The binder covers a mostly helical face of a TetR-like C-terminal domain-containing protein from Traorella massiliensis. Hydrophobic side chains run across this surface, with polar and charged ones around them.

The target sequence, possibly a single domain of that protein: MFYDFINKKCLNTDSPEEAFVYLLDSSVKNHELILKLMNSQKREQIEKLFVHATKTYLQALIENKVHDLSLNYSDVEVALNFYAFGISGLLLMYCQQKDLDTKILAKQICRFLPSQNQL

The starting design, an 88-residue minibinder: RRRRDDDARRARRLARRLLRRIRELIDQLKQLQEVAEEALEEDEDDDGDGSDDDDEALREFFGQFFYFVIYFVYKLIRRIYRAARRAQ

Folding the sequences together gives this model.
Amino acid sequence: MFYDFINKKCLNTDSPEEAFVYLLDSSVKNHELILKLMNSQKREQIEKLFVHATKTYLQALIENKVHDLSLNYSDVEVALNFYAFGISGLLLMYCQQKDLDTKILAKQICRFLPSQNQL
Amino acid sequence: RRRRDDDARRARRLARRLLRRIRELIDQLKQLQEVAEEALEEDEDDDGDGSDDDDEALREFFGQFFYFVIYFVYKLIRRIYRAARRAQ
């Protein structure tokens, strides 16, 4: 079951846009949980951890592309922070909404990434 | 021949860095899940009508996030591994 889920959903997802749609759909399904967490006494700690995890995910996403493209690592670090805070903020802000159009938001987020043609 | 060996070594080092990144991310997501569980316990002292639903929602949300991350890095590792084999 667990391995089958990864094979069916994750291996068939070839683009960051589809991956973001999947994450956003899961977040909308659990929007009440997200609201409880964002109204809790641990909100700030949760936000910091979410940004940190998002940054680590983005680092893994571009690890081999930065190496191939010979990019300036200092500029990449600033960009990673910029995207980590931006994506985390957008996800937390919009995932508190019940009627979010996940496909549209995923497309909008990916439009601002250097990701589809560059990744 | 030497170039192929060098490329294979670089690919293996990149794969090991990505594996360390996965462990770091898994640890971060476990920490996030733990803090989220604490937050829900602190807010749900009174009746627990949402306790089982909240636990299931936590497992679903973070479980899917874990699997997405693991799959993505696994896909990257496979690409690097294939490049290393072709360099041999």

The binder's first helix lies along the target from Leu33 to His67, while its second reaches Leu23, Ser26 and Tyr57. Nothing here is measured in a lab: structures and outcomes alike are computed. Each variant is built on the reference, the best design so far, and compared with it.

## Variant 1: R17K

Predicted binding strength for R17K is about level with the starting design. Arg17, on the binder's first helix, forms a salt bridge with the target's Glu63. Lysine keeps the positive charge and still rests against Glu63, but without the bridge, which suggests that this pairing is dispensable. Arginine stays.

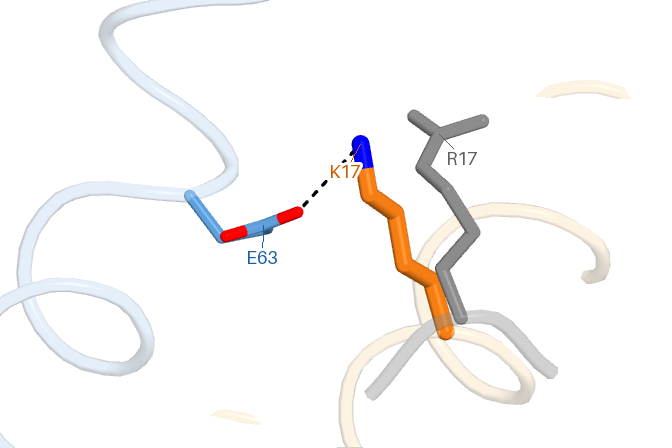
R17K beside the target's Glu63, with the old side chain in gray, the new one in orange and target residues in blue. Only one of the repeated predictions is pictured each time, with dashes for its possible hydrogen bonds; the text follows the consensus of the predictions, so the two can differ.

## Variant 2: V35P and F68L

One would expect the V35P and F68L variant to bind more weakly than the reference. The binder's Val35 nestles among the target's Lys42, Gln45, Ile46 and Leu49, and Phe68, on the second helix, meets the target's Ala19, Leu23 and Tyr57. The variant cannot be placed reliably, so its contacts are unknown. Proline may disrupt the first helix, and leucine may underfill the ring's space. Neither is kept.

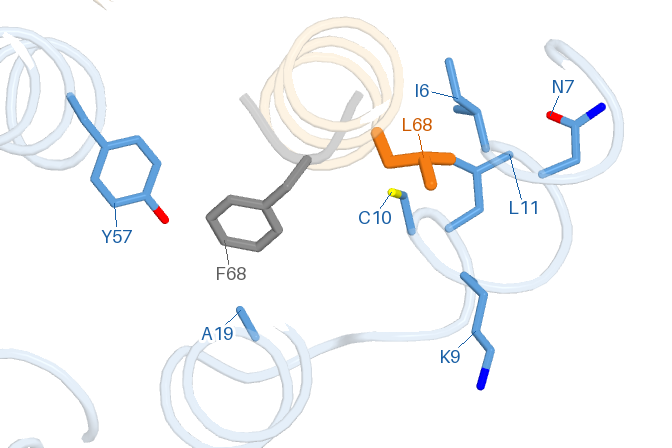
F68L laid onto the earlier design's pose, near target residues including Cys10, Ala19 and Tyr57.

## Variant 3: L25A and Y71V

With L25A and Y71V, modelled engagement of the target is essentially unchanged. The binder's Leu25 lies against the target's Ala53 and Thr56, whereas alanine only grazes Thr56. On the second helix, valine keeps Tyr71's contact with the target's Cys10 but loses Ile6. Both losses could be minor, or one change could offset the other. The reference stands.

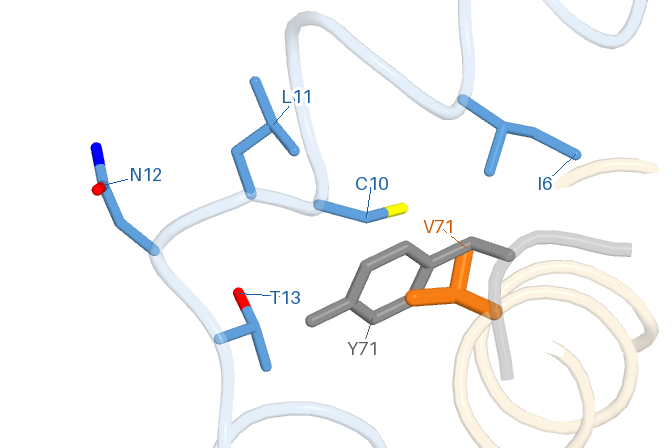
Y71V with the target's Ile6, Cys10, Leu11, Asn12 and Thr13.

## Variant 4: R21A and F72W

Together, R21A and F72W are a predicted impairment. Alanine gives up the binder's hydrogen bond from Arg21 to the target's Gln59 and its salt bridge with Glu63. The bulkier Trp72 keeps Phe72's contact with the target's Tyr57, but trades Leu61 for Ser15 and Pro16. Either change could be responsible, and both are dropped.

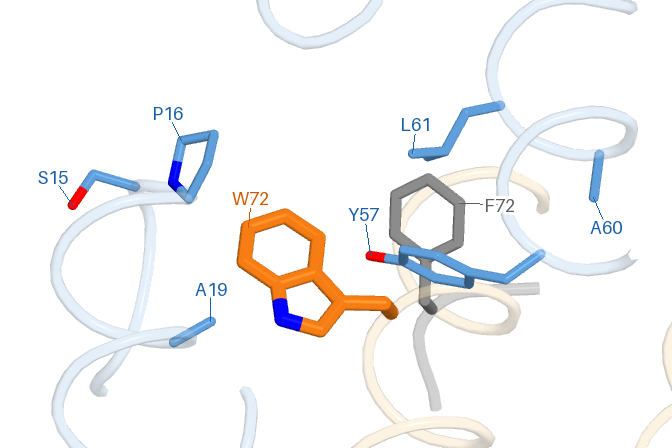
F72W among the target's Ser15, Pro16, Ala19, Tyr57, Ala60 and Leu61.

## Variant 5: F61L

F61L is predicted to make the binder superior to the reference. Phe61, on the second helix, presses against the target's Ser27, while leucine only brushes Ser26, Ser27, Asn30, Leu33 and Ile34. No firm new contact explains the gain, though a smaller side chain may let the helix settle more comfortably on this partly polar patch. This variant becomes the reference.

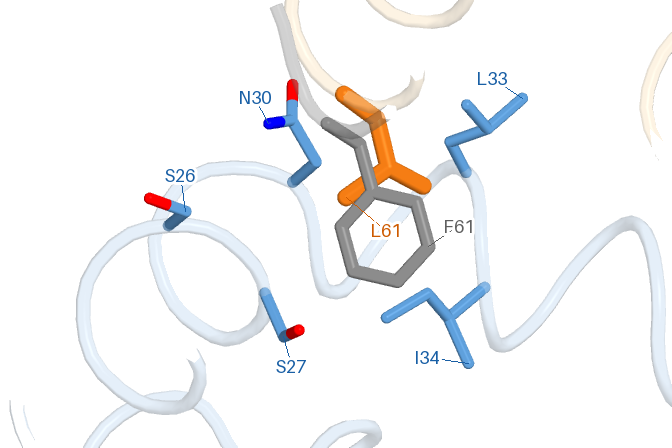
F61L near the target's Ser26, Ser27, Asn30, Leu33 and Ile34.

## Variant 6: L25A

Computed binding strength for L25A alone is lower than for the reference. The binder's Leu25 now spans the target's Ala53, Thr56 and Tyr57, and alanine reaches only Thr56. Lost hydrophobic packing is a plausible cause. The same change passed without a net cost in variant 3, but there Tyr71 was also replaced, and Leu25 had no Tyr57 contact to lose. Leucine stays.

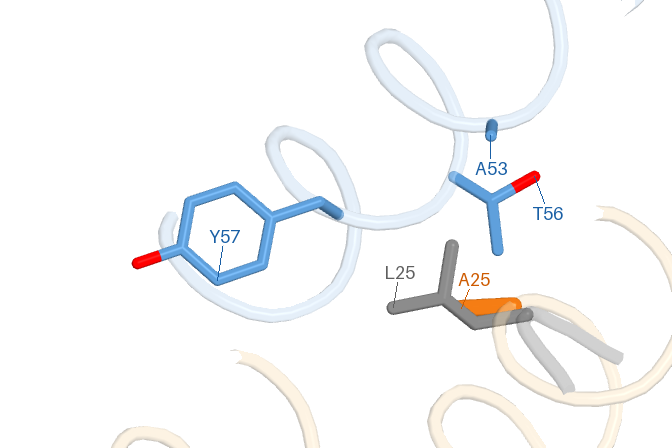
L25A facing the target's Ala53, Thr56 and Tyr57.

## Variant 7: V35Y and R79Q

The V35Y and R79Q variant is expected to hold the target less tightly than the reference. Tyrosine keeps Val35's contacts with the target's Gln45 and Leu49 but loses Lys42 and Ile46, perhaps because the ring is too large for the niche. Binder position 79 has no lasting contact as arginine or glutamine. Suspicion therefore falls on Tyr35, although it is not tested alone. Both changes are discarded.

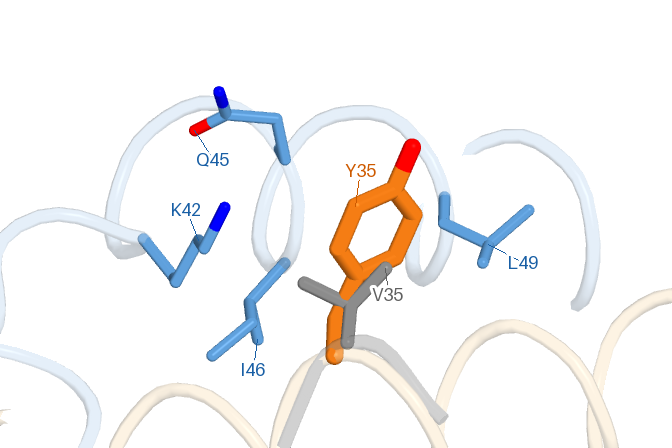
V35Y with the target's Lys42, Gln45, Ile46 and Leu49.

## Variant 8: L29A

Predicted engagement of the target wanes with L29A. The binder's Leu29 only skims the target's Ala53, and alanine makes no steady contact. Nearby, however, the binder's Leu25 loses the target's Tyr57 and Leu32 loses Phe50, so Leu29 may help hold its neighbors in place. It is retained.

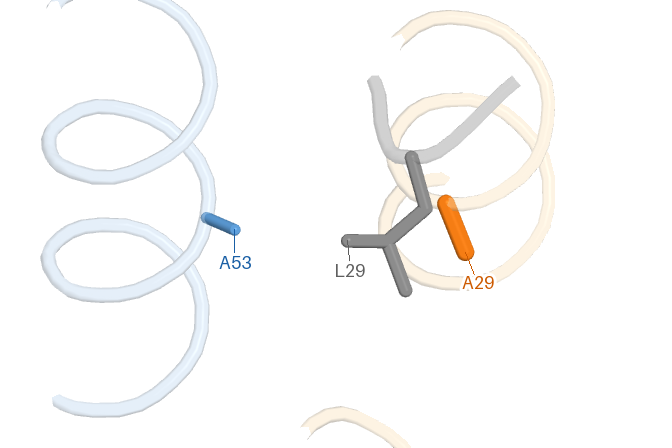
L29A opposite the target's Ala53.

## Variant 9: R10L and V35Q

Combining R10L and V35Q brings a large predicted impairment. In the reference, the binder's Arg10 sits loosely by the target's His67 and Asp68, while Val35 fills its niche beside Ile46 and Leu49. No dependable pose emerges for the variant. A polar glutamine could be costly against those hydrophobic residues, but losing arginine may also contribute. The reference is unchanged.

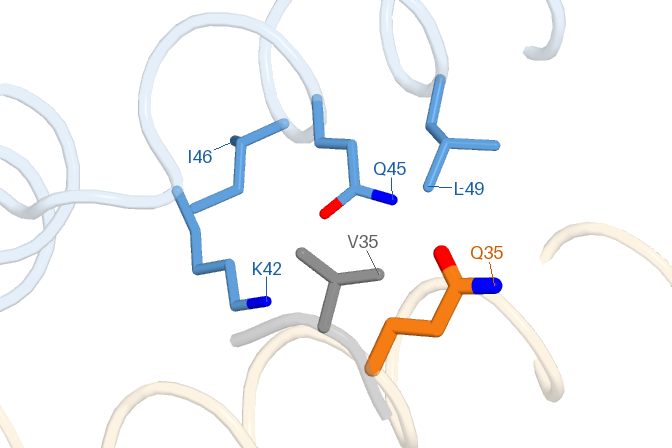
V35Q laid onto the earlier design's pose, with the target's Lys42, Gln45, Ile46 and Leu49.

## Variant 10: D43Q and Q64D

In predicted binding, D43Q and Q64D put the binder ahead of the reference. Asp43, on the first helix, hardly reaches the target's Lys36 and Ser40. The longer glutamine hydrogen-bonds to the backbone of Lys36 and rests against Ser40. On the second helix, Asp64 preserves Gln64's packing and hydrogen bond with the target's Ser26. The new backbone bond is an appealing explanation, but the credit cannot be divided. Both changes carry forward.

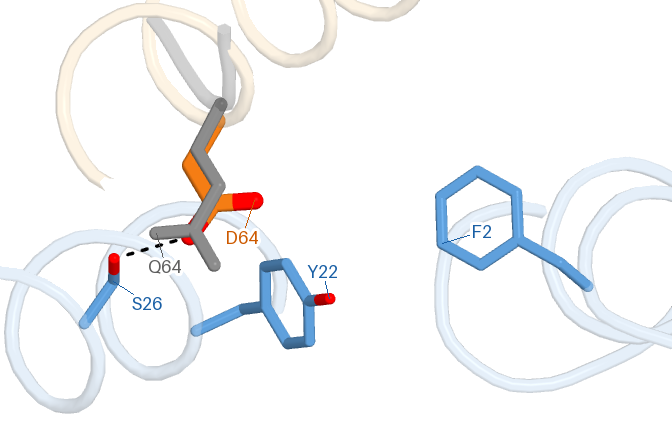
Q64D near the target's Phe2, Tyr22 and Ser26.

## Variant 11: Y71V and F72N

Modelled binding strength with Y71V and F72N roughly matches the reference. The binder's Tyr71 now hydrogen-bonds to the backbone of the target's Thr13 and touches Ala19, while valine meets Ile6 and Cys10 instead. Asn72 gives up Phe72's packing with the target's Ala60 and Leu61, but stays against Tyr57 and hydrogen-bonds to it. The gains may balance the losses. Neither change is adopted.

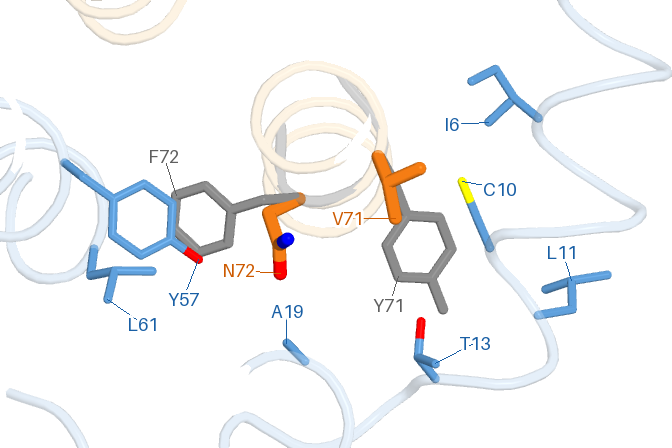
Y71V and F72N with target residues including Ile6, Cys10, Thr13, Ala19, Tyr57 and Leu61.

## Variant 12: L40I

One would expect the L40I variant to bind about as tightly as the reference. Leucine and isoleucine at this first-helix position both lie against the target's Leu33 and Leu37. That hydrophobic patch seems indifferent to where the side chain branches, and leucine remains.

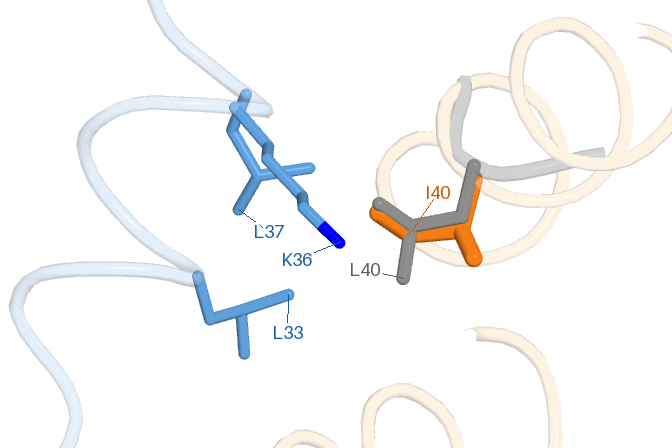
L40I beside the target's Leu33, Lys36 and Leu37.

## Variant 13: D64F

Computed engagement of the target weakens with D64F. The binder's Asp64 touches and hydrogen-bonds to the target's Ser26. Phenylalanine cannot make that bond and contacts the target's Phe2 instead. The aromatic contact apparently fails to replace a polar pairing that both glutamine and aspartate supply. Asp64 stays.

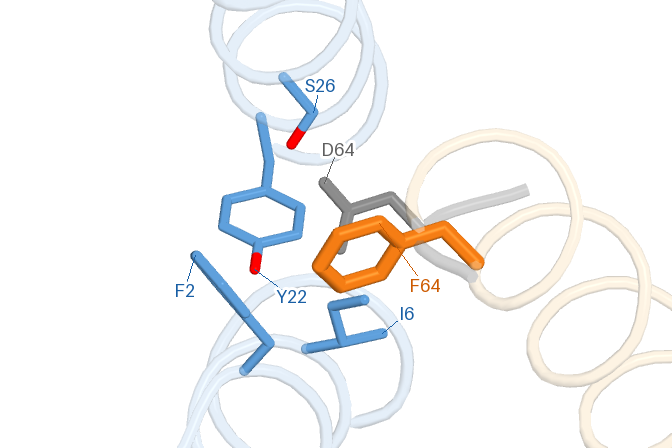
D64F with the target's Phe2, Ile6, Tyr22 and Ser26.

## Variant 14: F65I and Y71V

F65I with Y71V is a predicted improvement. On the second helix, isoleucine keeps Phe65's contact with the target's Leu23. Val71 loses tyrosine's bond to the target's Thr13 backbone and only brushes Ala19. Elsewhere, the binder's Leu29 gains firmer contact with the target's Ala53, and Tyr67 meets Tyr22, so shedding bulk may let the helices seat better. Neither change is tested alone, and the pair enters the reference together.

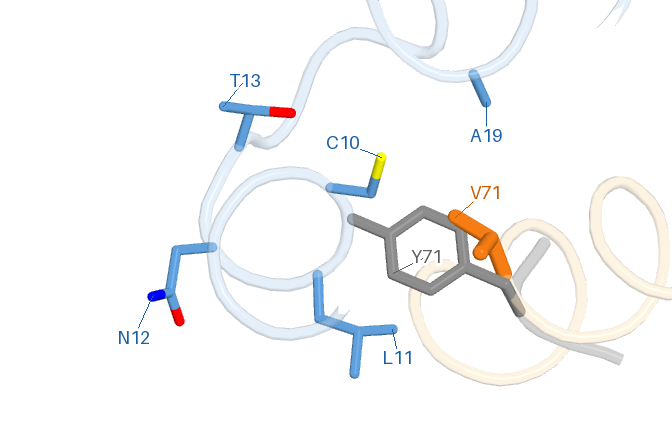
Y71V near the target's Cys10, Leu11, Asn12, Thr13 and Ala19.

## Variant 15: R21Y

R21Y leaves the binder on par with the reference in predicted binding. The binder's Arg21 hydrogen-bonds to the target's Gln59 and forms a salt bridge with Glu63. Tyrosine loses both bonds but lies across Thr56, Gln59, Ala60 and Glu63, so broader packing may compensate. Arginine is kept.

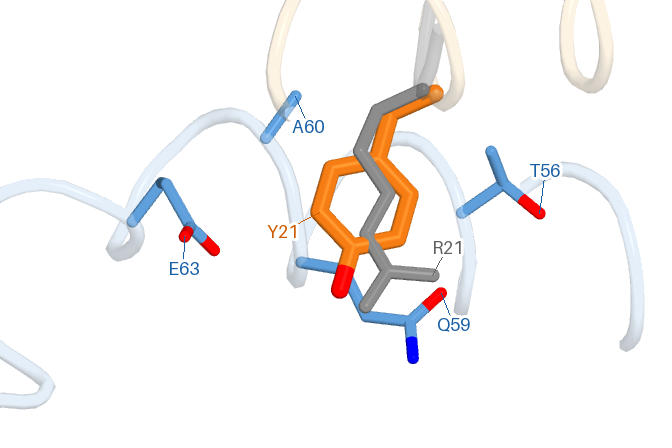
R21Y with the target's Thr56, Gln59, Ala60 and Glu63.

## Variant 16: L14I and R21Y

Predicted binding strength for L14I with R21Y is close to that of the reference. On the first helix, Ile14 keeps Leu14's contact with the target's Asn64 but loses Glu63. Tyr21 again replaces arginine's bonds with packing, here against the target's Thr56, Gln59 and Ala60. Close contact with Glu63 seems optional at these positions. Neither change carries forward.

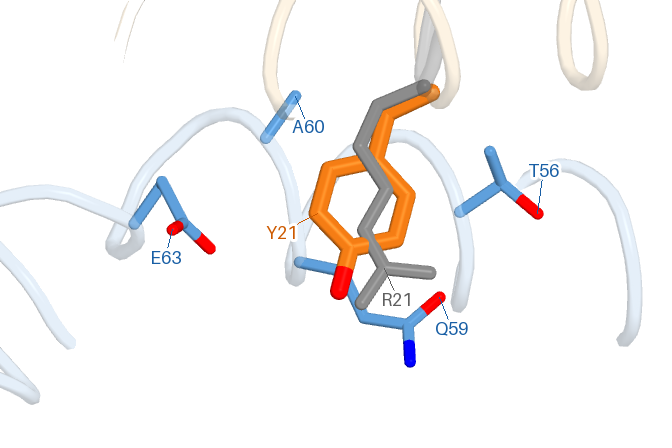
R21Y in the double variant, beside the target's Thr56, Gln59, Ala60 and Glu63.

## What this target wants

The best design is variant 14, which carries D43Q, F61L, Q64D, F65I and Y71V. Its modelled interface is confident, and its predicted binding is far better than that of the starting design.

Its sequence: RRRRDDDARRARRLARRLLRRIRELIDQLKQLQEVAEEALEEQEDDDGDGSDDDDEALRELFGDIFYFVIVFVYKLIRRIYRAARRAQ

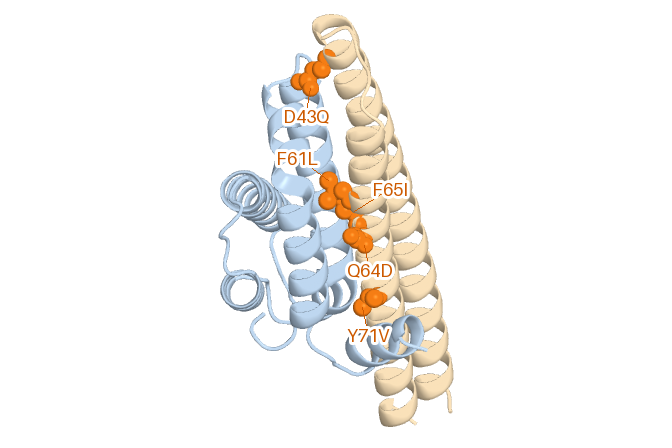
The whole final complex, with the target in pale blue, the binder in pale orange and side chains that differ from the start as orange spheres.

On the binder's first helix, the predictions favor a hydrophobic strip: Leu25 and Leu29 by the target's Ala53, Leu32 and compact Val35 by Ile46 and Leu49, and leucine or isoleucine at position 40 against Leu33 and Leu37. Binder position 21 accepts a long or broad side chain, arginine or tyrosine, and position 17 accepts arginine or lysine.

On the second helix, they favor leucine at position 61, and Ile65 and Val71 as a pair, all smaller than the rings they replace. Phe68 and Phe72 remain against the target's Tyr57, though asparagine is tolerated at 72 alongside Val71. The favored polar contacts are a hydrogen bond from binder position 64 to the target's Ser26 and, possibly, one from Gln43 to the backbone of the target's Lys36.

The predictions argue against trimming the binder's Leu25 or Leu29 to alanine alone, and against phenylalanine at position 64. They also suggest avoiding proline, tyrosine and glutamine at position 35, although each is seen only alongside another change.